Designing a minibinder against thymidylate kinase

The binder covers a mixed surface of helices and loops on thymidylate kinase from Hyphomicrobiales, where aromatic and aliphatic side chains lie beside polar groups and several arginines. All structures and effects on binding described here are computed rather than measured, and the predictions may be mistaken.

Target sequence: MTDRVIALDGHDGAGKTTLARLLADSVGAQYLRPFGNSHGAALMLAYNSGDSEGVLNAGLRGIAEALDRAAGRPVVLDRGWLTIATLVPADFFRARWRLWTPTALLWCDLPTTLQRLAQRKDEKPEATAWHEDFLVRYKDRRLLCEGPTIRTDMNDLNHCLDKLRSYFGEIGRGS

Starting binder, 64 residues in three helices: SEKLQVMRYFIRDIAESYADFLREKGVEVELSDPEDATDEDEEKLEEAIDKNPELAEDYLESLQ

This is the structural model for those sequences.
Amino acid sequence: MTDRVIALDGHDGAGKTTLARLLADSVGAQYLRPFGNSHGAALMLAYNSGDSEGVLNAGLRGIAEALDRAAGRPVVLDRGWLTIATLVPADFFRARWRLWTPTALLWCDLPTTLQRLAQRKDEKPEATAWHEDFLVRYKDRRLLCEGPTIRTDMNDLNHCLDKLRSYFGEIGRGS
Amino acid sequence: SEKLQVMRYFIRDIAESYADFLREKGVEVELSDPEDATDEDEEKLEEAIDKNPELAEDYLESLQ
């Protein structure tokens, strides 16, 4: 039923949506966003309330619903459990999370992140600190991830896509 | 605020919900069809947050 699932995750500006759509088209998979609409709203509400259990519950429901909608067909998720791992304390996540998917981390450094995201809107020191904080979170949380890290700041689009296609092929062979 | 930064983090995913809220409050916002969503759509919504952060916080509160 769910023999071909990959999540592309990473901080804003890493290229998730572009690469996720291209990969899905390339391999004949569905493109789904687990945290769209009501799931995203629930996730934001829980996070802003400091409700780490609520964050995990919203994340679980979003991913589980996306997998159910895929109905065993190949699927590329635009974000997955690695996003949820960055929104709660690491130990809290490790102790409680149980719904894993193969995941590739899309990564770019802070200067590239700032360049791609904040071209003109008054970048404040708080905004830079926010991006730096999340890049640190992803760097820490990726230790939970057996999938590759794809440097979108060091490789062109086709090279990144080739790496993702290779990894997706490994997932299909590995079980 | 950190709440608004989290909102920007998920802006693409909540775009329709936030746009509906803005329209109910009399703010004009025109987005592409969901199938054709673009980076420009995200920029419009982020600009809306920047122009009126208090209203964006009202949106977050409306989600309860």

Every edit is made in the binder. Each design is built on, and compared with, the best design so far, called the reference. The starting binder is the first reference, and it meets the target mainly through its first helix.

What does Gln5Arg/Tyr9Ser/Phe10Lys/Glu16His do? The design is a poorer predicted binder. In the reference, binder Tyr9 rests against target His11, Asp12 and Phe134, and binder Phe10 against target Leu43, Met44 and Leu87. Removing both rings and offering a charge to a nonpolar patch probably costs packing, but the design cannot be placed reliably and the four edits are not separated.

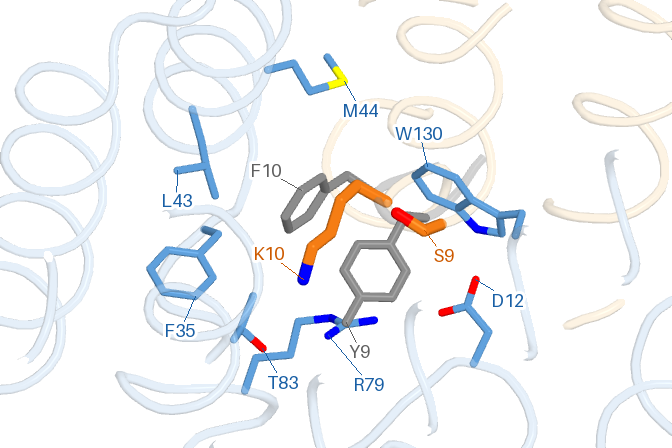
Tyr9Ser/Phe10Lys is laid onto the reference pose near target Asp12, Leu43 and Met44, with old side chains gray, new ones orange and target residues blue. These views use one predicted model apiece and draw its polar contacts as dashes; only those that persist from model to model count as bonds in the text.

How does Val6Glu/Gln64Leu compare? The calculation disfavors it. Binder Val6 lies against target Tyr47 and Trp130, whereas binder Gln64 only grazes target Leu45. The cost of burying a carboxylate between aromatic rings is the likelier explanation, although there is no dependable pose to check it against.

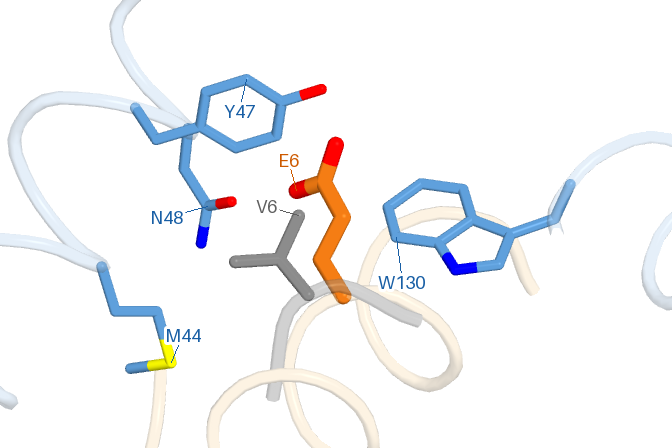
Val6Glu is shown with target Met44, Tyr47 and Trp130.

What follows from Lys3Gly/Arg12Lys? Predicted binding is about unchanged, and the reference stays. Binder Gly3 gives up most of the contact with target Asn48. Binder Lys12 keeps the hydrogen bond to target Thr17 but loses the salt bridge to target Asp78, while binder Glu46 gains one to target Lys121. Either the losses are minor or the gain offsets them.

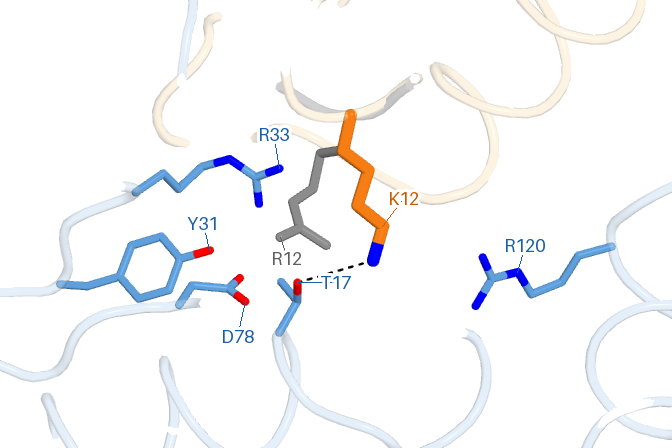
Arg12Lys is shown with target Thr17, Arg33 and Asp78.

How does Lys3Leu/Leu60Met fare? Predicted binding is reduced. In the reference, binder Lys3 touches target Asn48, and binder Leu60, in the third helix, touches target Met44. Leucine may suit the polar amide less well, and flexible methionine may cost more to hold still, but the new pose is too uncertain to tell.

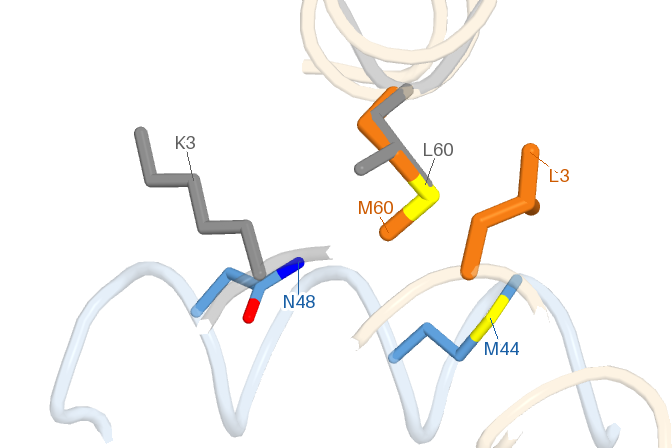
Lys3Leu/Leu60Met is laid onto the reference pose beside target Met44 and Asn48.

What is the effect of Met7Trp/Tyr9Ile/Phe10Lys/Leu60Thr? It is computed to be unfavorable. Binder Met7, Phe10 and Leu60 all gather around target Met44, and the edits make them bulkier, charged and more polar, respectively, while also removing the ring at binder position 9. Disruption of this hydrophobic cluster is plausible, though no trustworthy pose emerges.

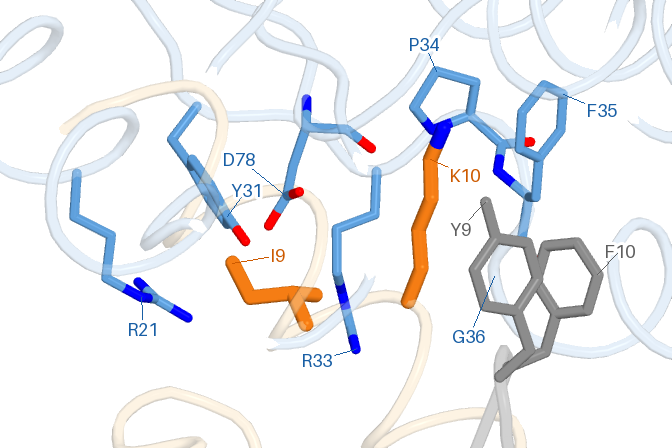
Tyr9Ile/Phe10Lys is laid onto the reference pose, with target Tyr31, Arg33 and Phe35 drawn.

What happens with Tyr9Phe? Predicted binding is improved, and this design becomes the reference. The binder's ring keeps target His11 and Phe134, leaves Asp12, and now reaches target Arg79, Thr83 and Trp130, with a backbone hydrogen bond to Arg79. Binder Asp13 gains a salt bridge to that arginine too. Only a hydroxyl is removed, which suggests that the ring settles better without a polar group to accommodate.

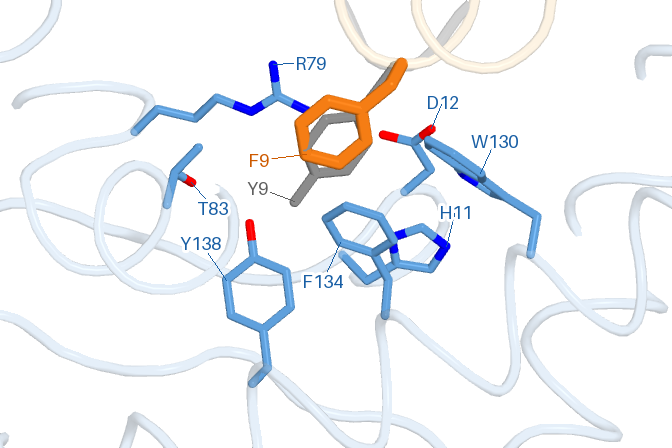
Tyr9Phe is shown among target His11, Arg79, Thr83, Trp130 and Phe134.

Where does Arg12His/Glu43Asp stand? It is disfavored by the calculation. Binder His12 loses arginine's hydrogen bond and packing with target Thr17, and forms hydrogen bonds to target Arg33 and Asp78. Binder Asp43 gains a salt bridge to target Arg120. Polar contacts must repay the cost of shedding water, and these may not, but neither edit can be singled out.

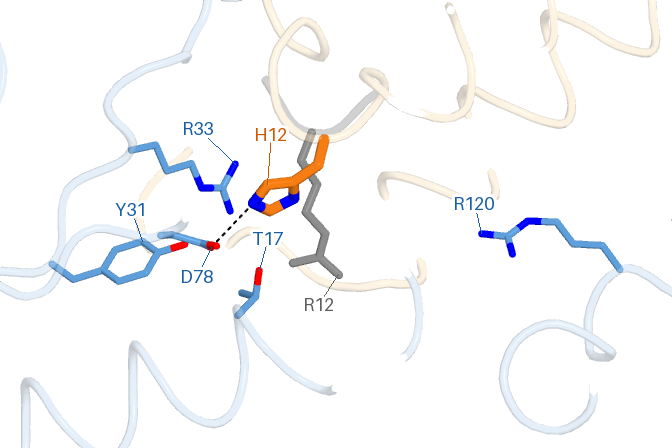
Arg12His appears with target Thr17, Arg33 and Asp78.

What comes of Gln5Asp/Glu16Asp? Predicted binding is greatly reduced. In the reference, binder Gln5 lies against target Ala127 and Trp130, while binder Glu16 just brushes target Asn37. Aspartate is short, charged and a poor helix former, so two of them could weaken both packing and the first helix. No reliable pose is available to test this.

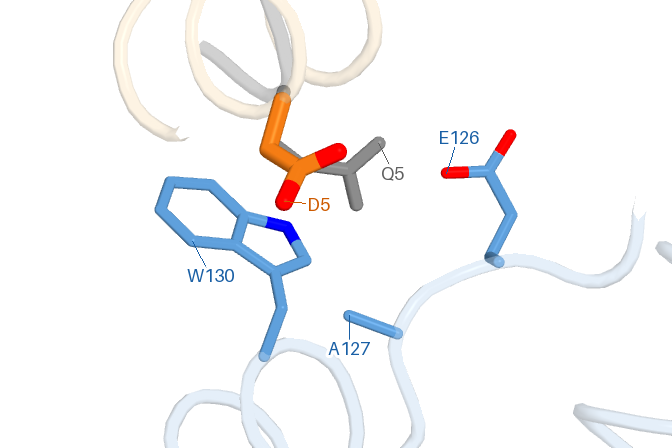
Gln5Asp appears with target Glu126, Ala127 and Trp130.

How does Lys3Tyr perform? It gives a poorer predicted binder. Binder Tyr3 rests on target Asn48, which the lysine hardly reaches in this reference. The contacts do not explain the result, a reminder that more contact need not be more favorable.

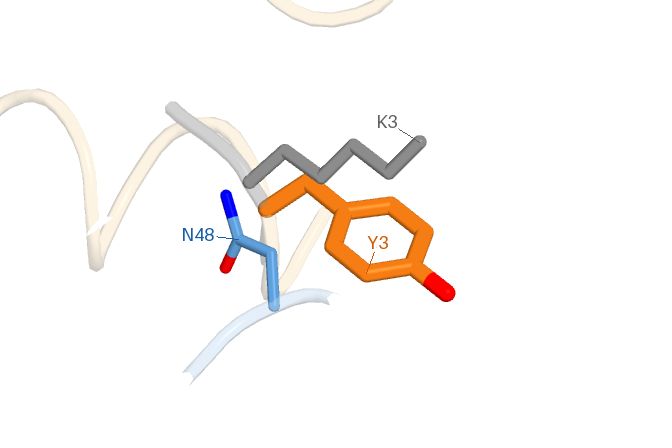
Lys3Tyr is drawn beside target Asn48.

What does Ser17Asp/Leu60Ile do? The calculation favors it, and both edits enter the reference. Binder Asp17 lightly touches target Ala41, where serine has no lasting contact. Binder Ile60 trades leucine's packing against target Met44 for glancing contacts with Met44 and Asn48. These small changes do not account for the gain, although added negative charge may suit an arginine-rich site.

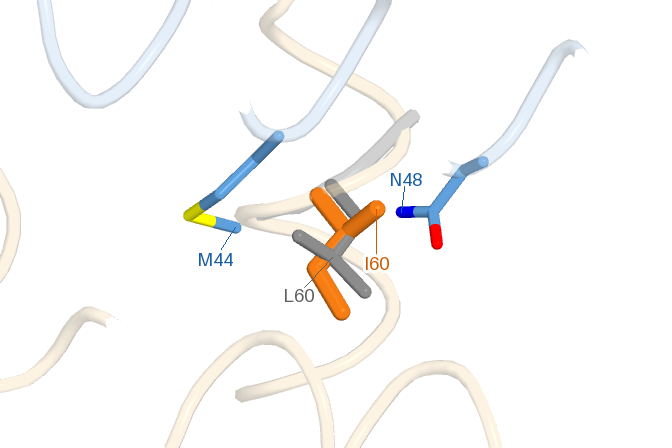
Leu60Ile is drawn beside target Met44 and Asn48.

What about Asp39Glu/Glu46Asp? The pair is computed to be unfavorable. Neither position, both in the binder's second helix, has a stable target contact in the reference. Binder Glu39 now skims target Thr18 and Arg120, and binder Asp46 forms a salt bridge with Arg120. Binder Arg12 pairs with target Asp78 but also approaches target Lys16 and Arg79, so repulsion may outweigh the new bridges.

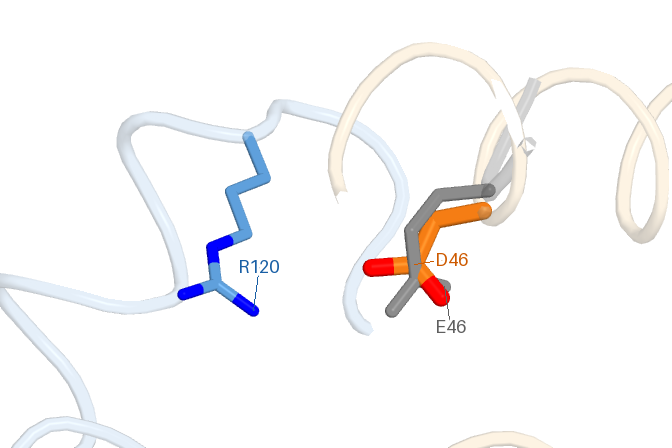
Glu46Asp is shown with target Arg120.

How does Asp39Glu fare alone? Predicted binding is reduced. The longer binder side chain reaches target Arg120 and forms a salt bridge, while binder Arg12 again sits by target Asp78 and the like-charged Lys16. The cost may therefore lie in the surroundings more than in the glutamate itself.

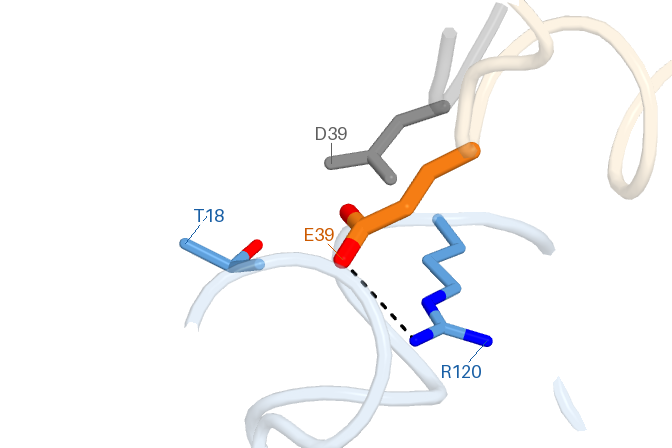
Asp39Glu is shown with target Thr18 and Arg120.

What results from Val6Met/Ile60Leu? Predicted binding is about level, so neither edit is kept. Binder Met6 retains valine's contacts with target Met44, Tyr47 and Trp130 and adds Leu87, while binder Leu60 again rests on target Met44. Both sites seem to tolerate these hydrophobic exchanges, though opposing effects could be cancelling.

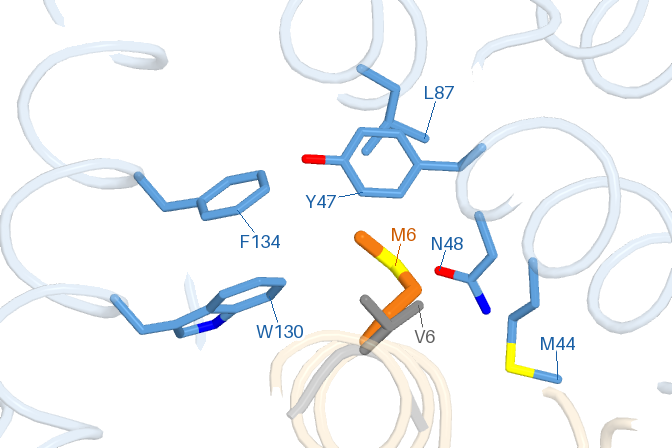
Val6Met is shown among target Met44, Tyr47, Leu87 and Trp130.

How does Gln5Ala compare? It is a far poorer predicted binder. Binder Ala5 still touches target Trp130, so the contacts alone do not explain so large a drop. Since alanine forms helices well, the likelier inference is that glutamine's longer side chain covers the tryptophan in a way that a methyl group cannot.

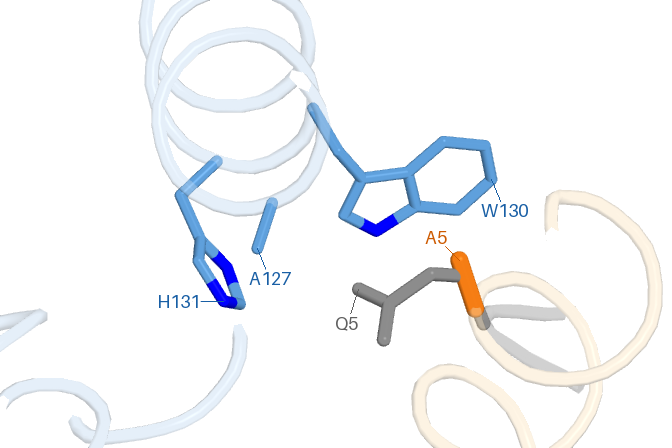
Gln5Ala appears with target Ala127, Trp130 and His131.

What happens with Asp13Tyr/Glu16Ile/Pro34Lys/Glu43Leu? The calculation strongly disfavors it. Binder Asp13 supplies a salt bridge to target Arg79 and a backbone hydrogen bond with target Asn37. Tyrosine loses both, although it hydrogen-bonds to Arg79 and touches target Gly40, Leu43 and Thr83. The binder shifts, and its Phe9 parts from target His11 and Arg79. A bulky ring replacing a small acid plausibly drives this, but the other three edits may contribute.

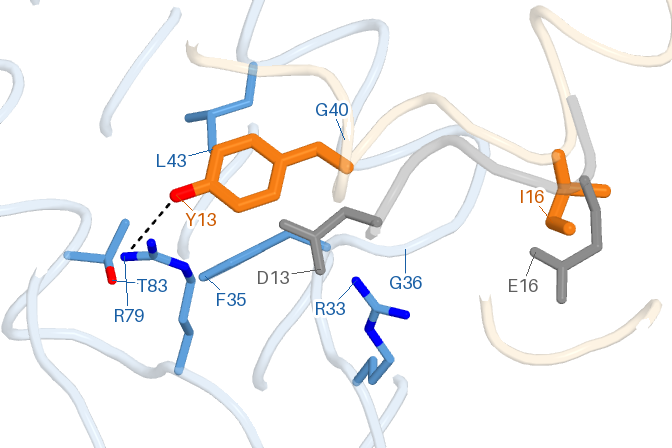
Asp13Tyr/Glu16Ile is shown with target Phe35, Gly40, Leu43 and Arg79.

What is the effect of Glu2Trp/Gln5Asn? Predicted binding is sharply reduced. Binder Trp2 only grazes target Tyr47, Asn48 and Trp130, so its large ring finds little packing. Binder Asn5 still touches Trp130, with a side chain one carbon shorter. The edits are not separated, but the result fits the idea that glutamine's length matters.

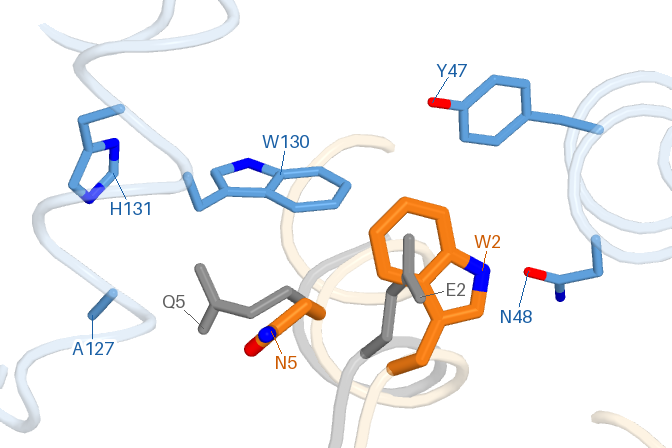
Glu2Trp/Gln5Asn is drawn with target Tyr47, Ala127 and Trp130.

Where does Asp36Asn/Glu43Ala stand? It is a better predicted binder and becomes the reference. Binder Asn36, in a loop, makes a backbone hydrogen bond to target Arg21 and lies against target Tyr31, whereas aspartate has no lasting contact. Binder position 43 has none before or after. Salt bridges also appear from binder Asp33 to target Arg21 and from binder Glu42 to target Arg120. A neutral amide may let the loop settle closer, though alanine could help by steadying the second helix.

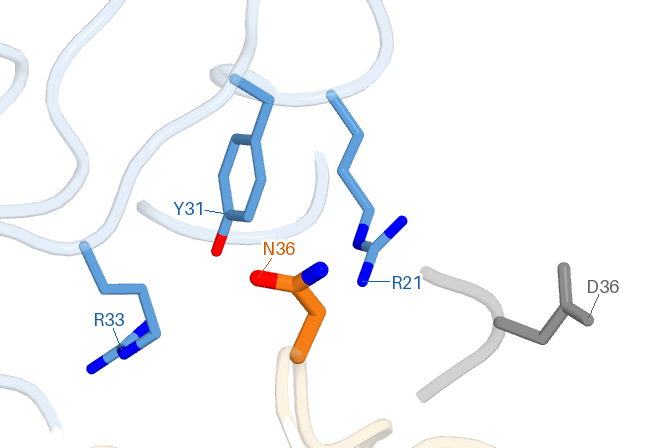
Asp36Asn is shown near target Arg21, Tyr31 and Arg33, with the old binder laid onto the new pose.

What follows from Val6Met/Asp39Glu? Predicted binding is essentially unchanged, and the reference stays. Binder Met6 again adds target Leu87, and binder Glu39 hydrogen-bonds to target Thr18, but binder Phe9 loses touch with target Trp130. Gains and losses appear to balance.

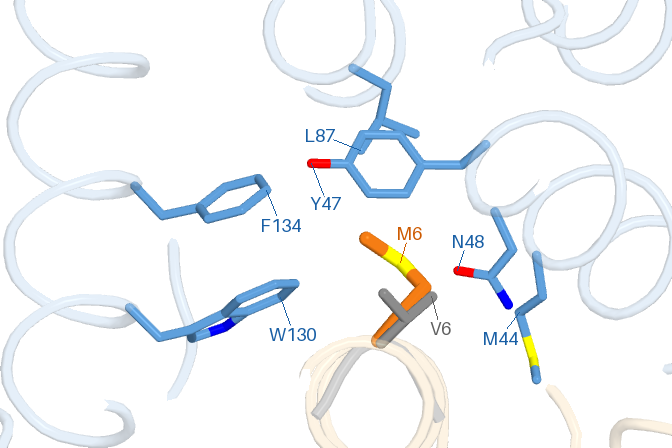
Val6Met appears with target Tyr47, Leu87 and Trp130.

How does Val6Met/Arg12Gly/Asp39Glu/Glu46Asp fare? It is computed to be favorable, and all four edits are kept. Binder Gly12 gives up most of arginine's contact with target Arg33, which now forms a backbone hydrogen bond with binder Ala37 and a salt bridge with binder Glu42. Binder Asp46 takes over target Arg120 from Glu42, binder Glu39 engages target Thr17 and Thr18, and binder Met6 keeps valine's partners. Since Val6Met/Asp39Glu alone is neutral, the gain appears to need at least one of the other edits. Removing a bulky positive side chain may let the binder's acidic second helix approach, but no design isolates Arg12Gly.

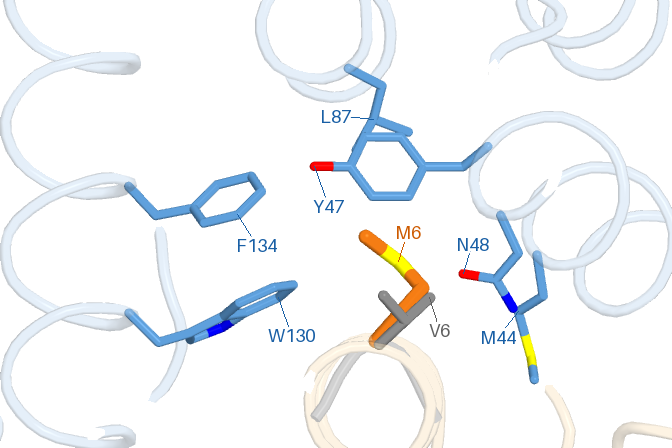
Val6Met is drawn with target Met44, Tyr47 and Trp130.

This last design is the best overall, a far better predicted binder than the start, with a confidently modelled interface. It carries Val6Met/Tyr9Phe/Arg12Gly/Ser17Asp/Asp36Asn/Asp39Glu/Glu43Ala/Glu46Asp/Leu60Ile.

Its sequence: SEKLQMMRFFIGDIAEDYADFLREKGVEVELSDPENATEEDEAKLDEAIDKNPELAEDYIESLQ

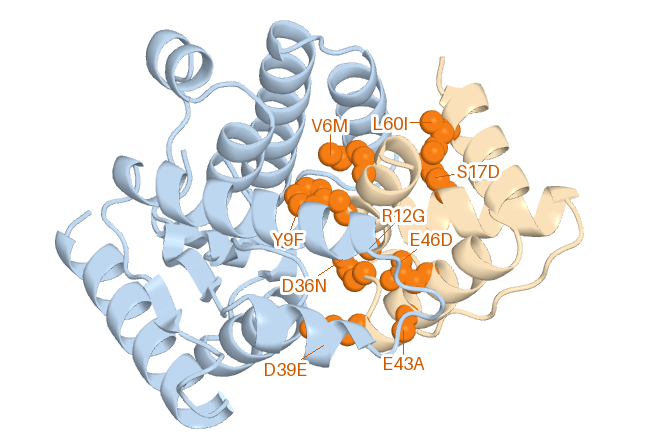
The whole final complex is shown with the target pale blue, the binder pale orange and side chains that differ from the start as orange spheres.

Against this target, the predictions favor a first helix with a largely hydrophobic face. Binder position 9 prefers phenylalanine to tyrosine among target His11, Arg79, Thr83 and Phe134. Binder Met7, Phe10 and Ile14 cover the patch around target Met44, although none is tested alone, and binder position 6 accepts valine or methionine against target Tyr47 and Trp130. Two polar binder residues complete the face: Gln5 against target Trp130, and Asp13 paired with target Arg33 and Arg79.

Beyond that face, the predictions favor binder Asn36 beside target Arg21 and Tyr31, and acids at binder positions 39, 42 and 46 facing target Thr18, Arg33 and Arg120, respectively. These preferences depend on context, since Asp39Glu/Glu46Asp is disfavored in a design with Arg12 yet belongs to the best design, which has Gly12. Binder Asp17, Ala43 and Ile60 are likewise supported only in combination.

The calculations argue most strongly against shortening binder Gln5. With less certainty, because the edits come in groups, they argue against a charge at binder position 6 or 10 and a bulky ring in place of Asp13. They also caution against keeping an edit merely because it adds a contact or a salt bridge, since several designs do so and are poorer predicted binders.